An arginine stands out at this site on a bacterial galectin: a long, positively charged side chain on a surface of β-strands rich in tyrosine, tryptophan and phenylalanine. The binder is an antibody Fv with a heavy chain (HC) and a light chain (LC). The structures and outcomes described here all come from prediction, and no binding has been measured.

Target sequence: MTTDINEPIKVKLIVGKGSIKIISLFWNNRVIPVESITYRWTTKKGIYPLFHFAVLSNGSVIEIHFNPVYLQWELDRIHMDG

Starting Fv: VH: DVKLVESGGGLVKLGGSLKLSCAASGFTFSHQFMSWVRQTPEKRLELVATISTSGGTLYHPDTMKGRFTISRDNAKNTLYLQMSSLKSEDTALYYCARLGSPDGEDDDYWGQGTTLTVSS VL: DVVMTQTPLSLPVSLGDPASISCRSSQSLLDFFFGTELHWYLQKPGQSPKLLIYKVSNRASGVPDKFSGSGSGTDFTLKISRVEAEDQGVYFCSQQYDSALTFGGGTKLEIK

Predicted structure:
Amino acid sequence: MTTDINEPIKVKLIVGKGSIKIISLFWNNRVIPVESITYRWTTKKGIYPLFHFAVLSNGSVIEIHFNPVYLQWELDRIHMDG
Amino acid sequence: DVKLVESGGGLVKLGGSLKLSCAASGFTFSHQFMSWVRQTPEKRLELVATISTSGGTLYHPDTMKGRFTISRDNAKNTLYLQMSSLKSEDTALYYCARLGSPDGEDDDYWGQGTTLTVSS
Amino acid sequence: DVVMTQTPLSLPVSLGDPASISCRSSQSLLDFFFGTELHWYLQKPGQSPKLLIYKVSNRASGVPDKFSGSGSGTDFTLKISRVEAEDQGVYFCSQQYDSALTFGGGTKLEIK
């Protein structure tokens, strides 16, 4: 089951040496722990990139992206495993 | 052990159609983005398409978008590539792949490939 | 799309000698957020490609330390300190910048 969310969120992460570790998401006043990044990609919006991640949390795959122009994270959708 | 097994390749005439399948096991298929990568007779590697866990599609290059459709059945742990309007340049070995995490926590896994030959 | 150019296309090497493979991108792979997504694959004869080096210089799991990667911007290098028979195959660089994954044309390494 896939649910489109399209809402701003906060993301706790560690960045260093060209690497990113996503620790947790903050959405609806809840902390959502992230187990791993399962995929990442970029898209273009005009002249700037959007940075996308698929993350695993408690049997769900959550797609998020970072907009570097607004310095904003968004939760795009949640895919729940069966 | 992760296992990816492609099937459905063969000889097809110009303009024809063919559907490839990839059976996946040894991991939670529904948690992973999946890709088709092809290798030409000249040994060049080209990403064909990537599909999200929910069926969202990224095509590479974009020109395949009208001729090739990537799809998946999470209940059957199967990845598909429907190809149509086939051209001679589509002759290649087609790999099913789970491309790993950029952080190196997961390795890439590639199948053995299935061969498509497009003849006149 | 980013074009990846590898040199040489063919690399005959004596057993035990070092080897060096060059990869050049048509535009900078310096990424604002993800860093440099430049990777190296080895395809041994009769096998599918396997990840060797990721993000320029990080060895994939199980890859011996005789393999090293370096470079930045548009110019990248894979080095093999001592070539053995098991290192034969085709080496590919790849990049994942701006949503496209593209590969270099390959370098065939053979023991002469």

Numbering runs sequentially along each chain, without an antibody numbering scheme, and residues not marked HC or LC belong to the target. The arginine is Arg40, which initially forms salt bridges with HC Asp103 and LC Glu37. HC Phe33 lies against Tyr39, Trp41 and Ala54, while phenylalanines in the first LC loop cover the patch around Phe51 and Phe53. Each variant is compared with the baseline, the best design up to that point.

HC H31Y with LC S99I gives a better predicted binder. HC Tyr31 covers Leu56, Gly59 and Val61 as the histidine did, losing a hydrogen bond to Asp81 but making one through its backbone to Thr38. LC Ile99 trades the serine's hydrogen bond to the Thr42 backbone for nonpolar contact with Trp41, and LC Tyr97 picks up a bond to Thr42. Added hydrophobic burial may help, though the two effects cannot be separated. Both replacements enter the baseline.

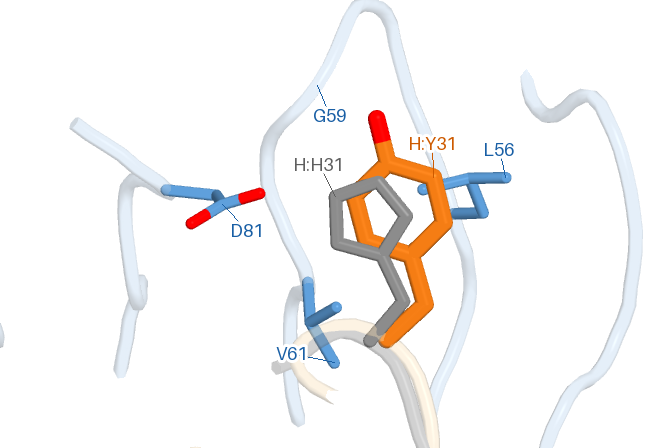
HC H31Y beside Leu56, Gly59, Val61 and Asp81, with the old side chain in gray, the new one in orange and target residues in blue. Each close-up shows one of several predicted models, with close polar atoms joined by dashes; the text follows the consensus of the predictions, so the two can differ.

With HC Q32Y, HC S52K and LC E37D, predicted affinity is higher. HC Tyr32 rests on Thr38, which the glutamine only grazed. HC Lys52 reaches Glu63 for a salt bridge that serine could not make, despite the like charge of nearby Arg77. The shorter LC Asp37 keeps its bridge to Arg40, and LC Asp31 adds another. Better charge pairing and fuller packing plausibly both contribute, and all three replacements are carried forward.

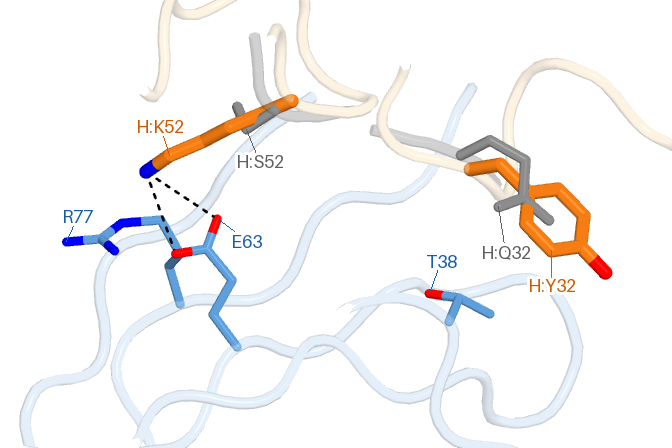
HC S52K and HC Q32Y with Thr38, Glu63 and Arg77.

LC F33L and LC Y97F leave predicted affinity about the same. Leucine meets Phe66 as the ring did, while LC Phe97 retains backbone hydrogen bonding to Thr42 and also touches Phe51. The tyrosine hydroxyl seems dispensable here, but the baseline stays as it is.

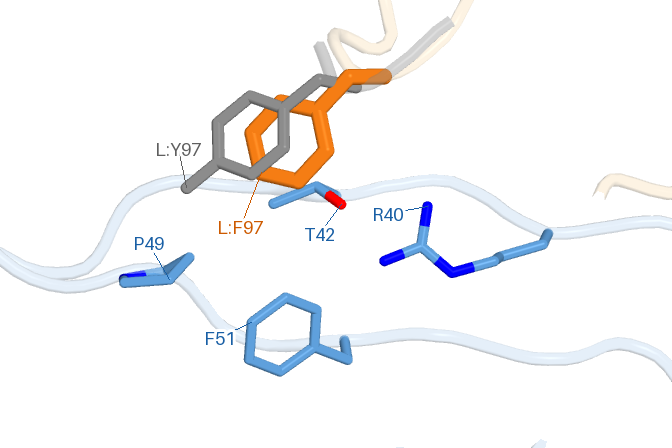
LC Y97F among Arg40, Thr42, Pro49 and Phe51.

Pairing HC E105D with LC D31L makes no appreciable difference to predicted binding. Neither acid at HC 105 holds a steady contact. LC Leu31 gives up the salt bridge but lies against Arg40 and Phe51, and LC Phe32 gains Phe51, Phe66 and Pro68. Nonpolar contact may offset the lost charge pair. Neither replacement is kept.

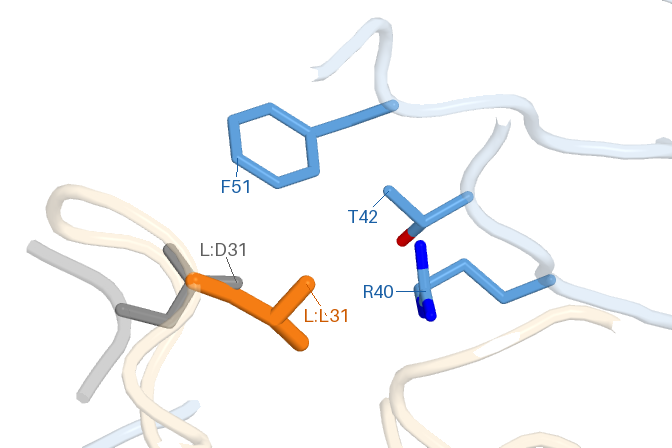
LC D31L beside Arg40, Thr42 and Phe51.

The variant with HC F33Y and LC Y97I is a poorer predicted binder. HC Tyr33 keeps the phenylalanine's partners and adds a hydrogen bond to Glu63, but LC Ile97 loses the backbone bond to Thr42 and scarcely reaches that residue. The LC Asp31 bridge to Arg40 also goes. The cost could come from the loosened LC contact or from placing a hydroxyl in a largely nonpolar spot.

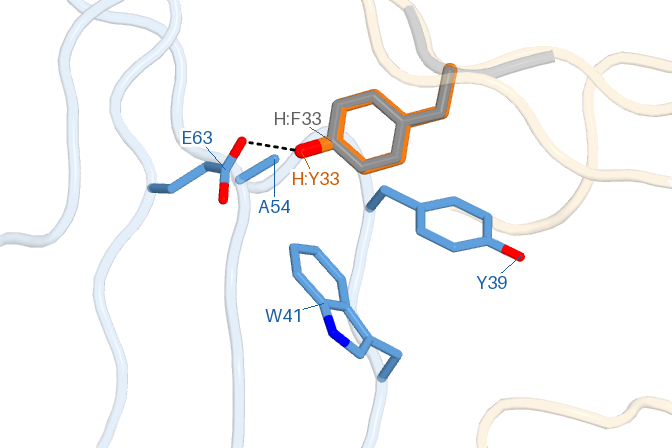
HC F33Y with Tyr39, Trp41, Ala54 and Glu63.

For HC L99F, HC D103E and HC G104D together, predicted affinity is essentially unchanged. HC Phe99 and HC Asp104 find no stable partner, and HC Glu103 meets Ser36 and Ile37 where the aspartate met Ser19. The loop gains contacts with Ile37 and Thr38 while LC Phe34 loses Phe51 and Phe66, perhaps an even exchange. The baseline stands.

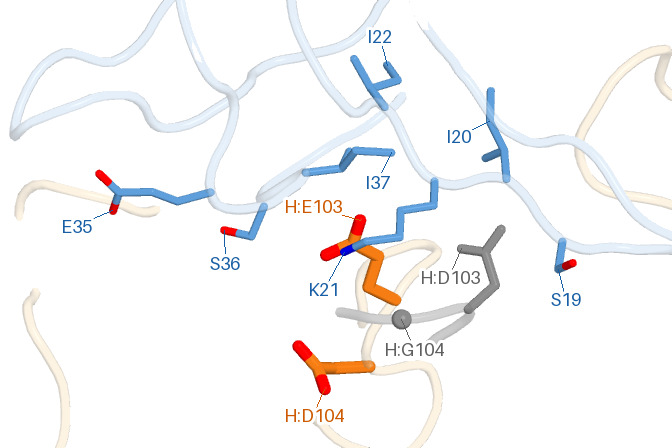
HC D103E and HC G104D near Ser19, Ile20, Ser36 and Ile37.

HC L99I combined with LC D31E is neither a better nor a poorer predicted binder. HC 99 remains at the fringe of the interface. LC Glu31 loses both Arg40 and Phe51, but HC Asp103 forms a bridge to Arg40, suggesting that the arginine can take its countercharge from either chain. Again the baseline is retained.

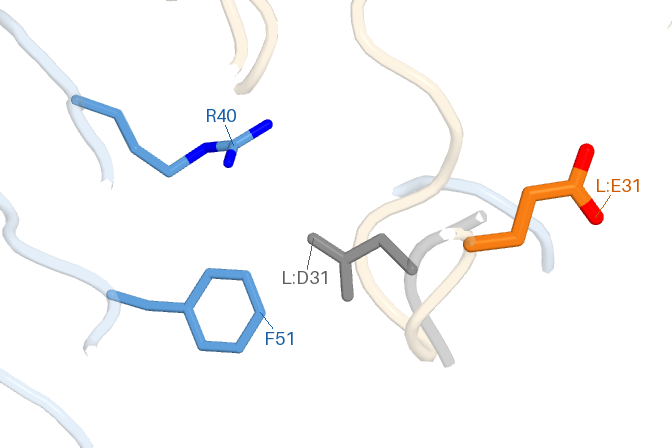
LC D31E with Arg40 and Phe51.

Predicted affinity is much lower with HC F33I and LC F34W. HC Ile33 holds only Tyr39, losing Trp41 and Ala54; a branched side chain probably cannot span what the flat ring did. LC Trp34 gains a hydrogen bond to Thr42 but loses Phe66. Both aromatic patches are disturbed at once, so the loss cannot be assigned to either.

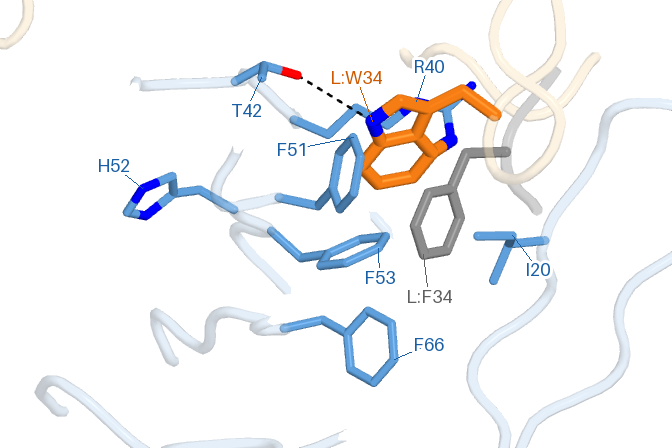
LC F34W amid Ile20, Arg40, Thr42, Phe51, Phe53 and Phe66.

HC S54Q plus LC F34Y yields a comparable predicted binder. The longer HC Gln54 hydrogen-bonds to Asp81 and the Met1 backbone, although HC Thr53 loses its bond to His79. LC Tyr34 gives up Ile20 and Phe66 while bonding to the backbones of Trp41 and His52. New polar contacts may just balance what is lost, and neither replacement is adopted.

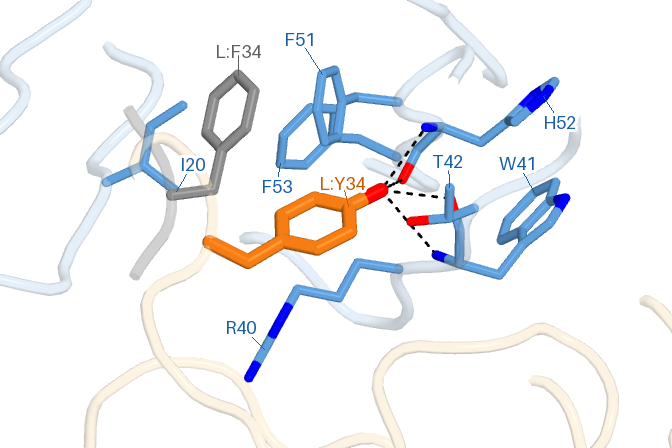
LC F34Y with Ile20, Arg40, Trp41, Phe51, His52 and Phe53.

Combining HC F33Y with LC F34H lowers predicted affinity. HC Tyr33 sits against the same residues as the phenylalanine, this time without a bond to Glu63. The smaller, more polar LC His34 no longer reaches Ile20 or Phe66. LC Phe33 spreads onto Ile20, Phe53 and Trp73, but this apparently does not compensate.

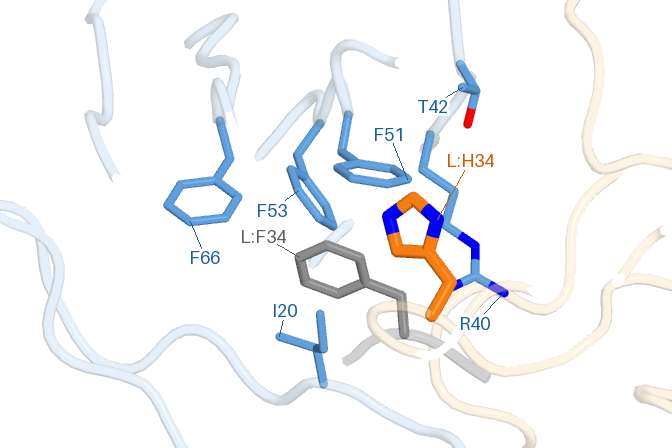
LC F34H beside Ile20, Arg40, Phe51, Phe53 and Phe66.

HC Y31P and LC I99V produce a poorer predicted binder. HC Pro31 preserves the backbone bond to Thr38 and the contact with Leu56, but not that with Gly59. LC Val99 still touches Trp41, yet lacks the backbone bond to Thr42 that the isoleucine has in this baseline. Both side chains are smaller and probably cover the surface less well.

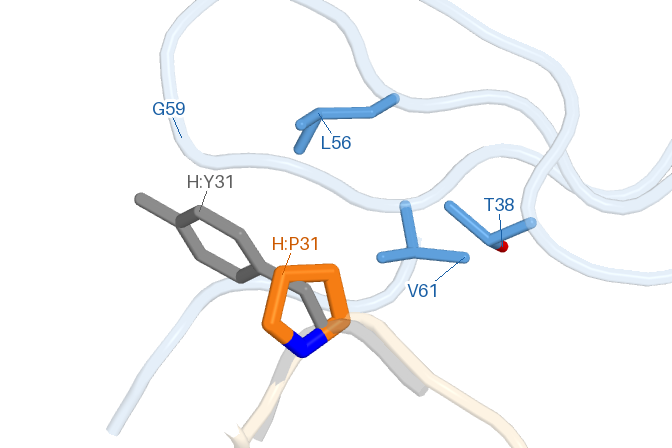
HC Y31P with Thr38, Leu56, Gly59 and Val61.

With HC P102Y and LC F33Y, the Fv is a better predicted binder. LC Tyr33 extends from Phe66 to Phe51 and Pro68. HC Tyr102 only brushes Arg40, but its neighbors engage: HC Ser101 meets Tyr39 and bonds through its backbone to Arg40, and HC Asp103 pairs backbone to backbone with Ile20. Removing the proline may let the loop settle against the strands, though either replacement could drive the gain. The LC Asp31 salt bridge is lost. This pair joins the baseline.

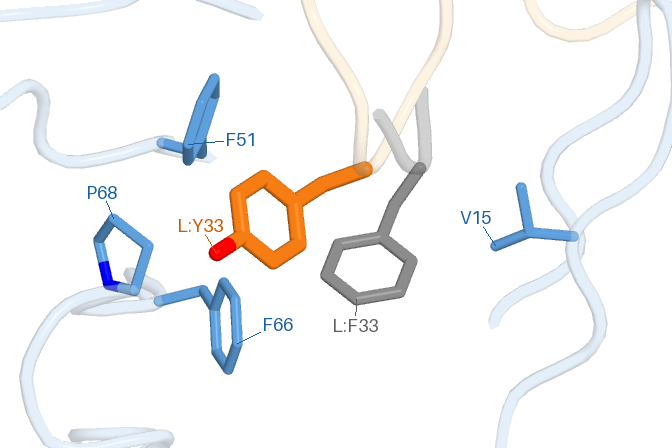
LC F33Y with Val15, Phe51, Phe66 and Pro68.

Predicted affinity falls with HC L58P and LC D31E. LC Glu31 touches Phe51 as the aspartate did, whereas HC Pro58 abandons the leucine's contacts with Tyr39 and Trp41. LC Gln96 also loses its bond to Tyr39, and LC Ile99 leaves Trp41. Since LC D31E appeared earlier in a neutral variant, uncovering these two rings is the likelier cause.

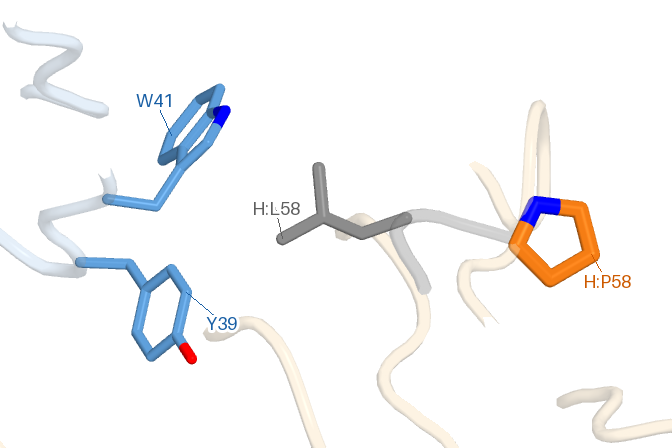
HC L58P beside Tyr39 and Trp41.

HC Y31L, LC K55E and LC D98T together make a poorer predicted binder. LC Glu55 turns a like-charge approach to Arg40 into a salt bridge, which ought to help, and LC 98 stays marginal. However, HC Leu31 loses Gly59 and the backbone bond to Thr38 while gaining Val61, and the bonds from HC Asn74 to Asp81 and HC Ser101 to Arg40 disappear. These losses may outweigh the improved charge pairing.

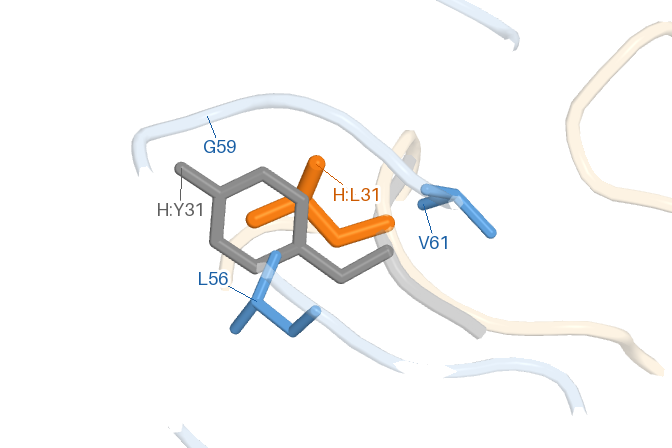
HC Y31L with Leu56, Gly59 and Val61.

With HC K52N and LC F34W, predicted affinity is lower. The short, neutral HC Asn52 cannot keep the salt bridge to Glu63. LC Trp34, although larger, loses Val15 and Trp73, which the phenylalanine reaches in this baseline, so the indole may fit that hydrophobic patch less well. Either change could explain the decline.

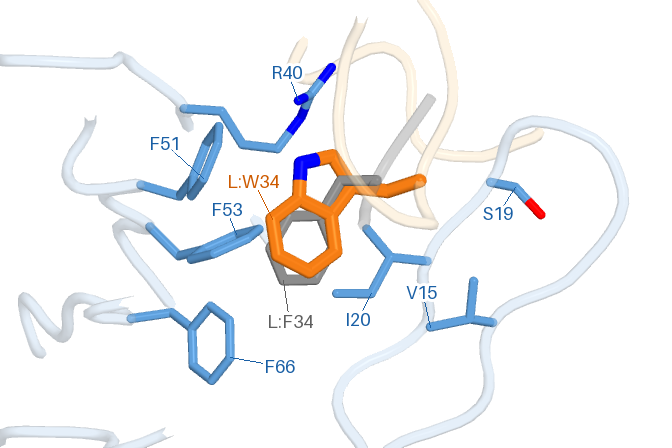
LC F34W with Val15, Ile20, Arg40, Phe51, Phe53 and Phe66.

The variant carrying HC Y32L and LC F34Y is a poorer predicted binder. HC Leu32 still meets Thr38, though HC Tyr31 loses its backbone bond there. LC Tyr34 touches Arg40 but leaves Val15, Phe51, Phe66 and Trp73. It also lacks the backbone bonds it made in the earlier, neutral variant, so its hydroxyl may now bring a cost with no return.

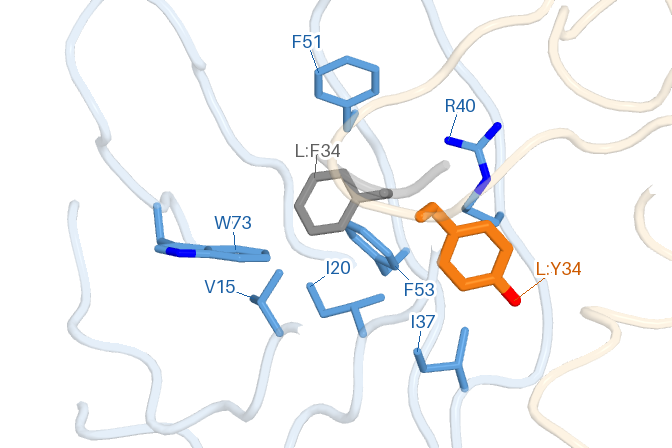
LC F34Y among Val15, Ile20, Arg40, Phe51, Phe53 and Trp73.

HC L58F with HC S101F sharply lowers predicted affinity. HC Phe58 keeps Tyr39 and Trp41, but HC Phe101 retains only contact with Ile37, losing Tyr39 and the serine's hydrogen bonds to Ile37 and Arg40. The backbone bonds from HC Asp103 to Ile20 and HC Gly104 to Gly18 vanish too. A bulky ring probably displaces a loop that serine allows to lie close.

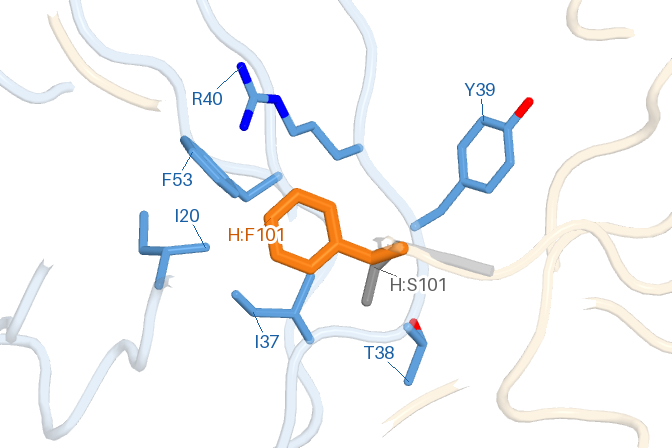
HC S101F with Ile20, Ile37, Thr38, Tyr39, Arg40 and Phe53.

HC S30N, HC T53L and LC D31I give a far poorer predicted binder. HC Asn30 gains a hydrogen bond to Asp81, and LC Ile31 keeps Phe51. HC Leu53 touches Val61 and His79 but cannot hydrogen-bond to the histidine. Nearby, HC Lys52 loses Glu63 and HC Phe33 loses Ala54, so the larger side chain may shift this part of the HC, although no variant tests it alone.

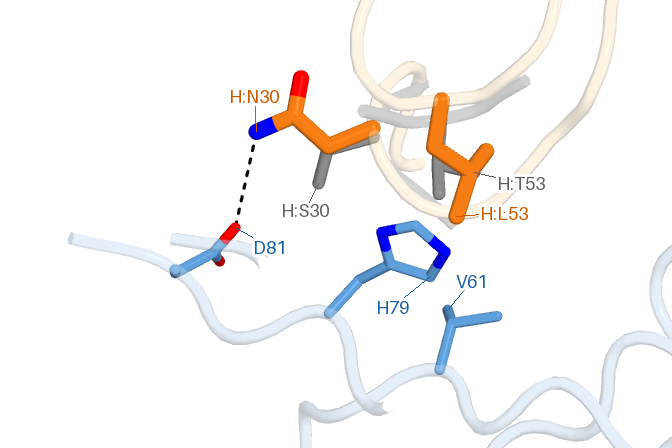
HC T53L and HC S30N with Val61, His79 and Asp81.

The best design overall carries HC H31Y, Q32Y, S52K and P102Y with LC F33Y, E37D and S99I. It is a far better predicted binder than the starting Fv, and its interface is modelled with confidence.

Final Fv: VH: DVKLVESGGGLVKLGGSLKLSCAASGFTFSYYFMSWVRQTPEKRLELVATIKTSGGTLYHPDTMKGRFTISRDNAKNTLYLQMSSLKSEDTALYYCARLGSYDGEDDDYWGQGTTLTVSS VL: DVVMTQTPLSLPVSLGDPASISCRSSQSLLDFYFGTDLHWYLQKPGQSPKLLIYKVSNRASGVPDKFSGSGSGTDFTLKISRVEAEDQGVYFCSQQYDIALTFGGGTKLEIK

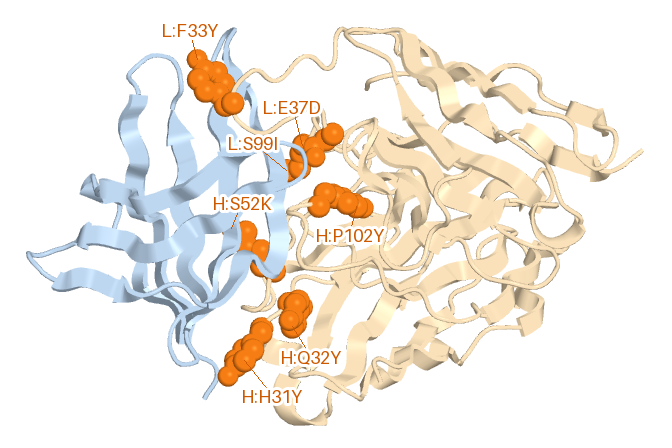
The whole final complex, with the target in pale blue, the binder in pale orange and side chains that differ from the start as orange spheres.

For this target, the predictions favor nonpolar cover on both aromatic patches, with the caveat that replacements were always tested in combination. Tyr39 and Trp41 are best served by phenylalanine at HC 33, leucine at HC 58 and isoleucine at LC 99. The patch around Phe51, Phe53 and Phe66 favors phenylalanine at LC 34 with tyrosine beside it at LC 33. Tyrosines at HC 31 and HC 32 suit the surface by Leu56 and Thr38.

Among the polar contacts, the predictions favor lysine at HC 52 for Glu63, an acid at LC 37 for Arg40, and small hydroxyl side chains at HC 53 and HC 101, with the third HC loop close enough to form backbone hydrogen bonds. LC 31, HC 99 and HC 105 appear more forgiving. The changes to avoid are bulk at HC 53 or HC 101, proline at HC 31 or HC 58, and trading the phenylalanines at HC 33 and LC 34 for branched, larger or more polar side chains, even where these offer a new hydrogen bond.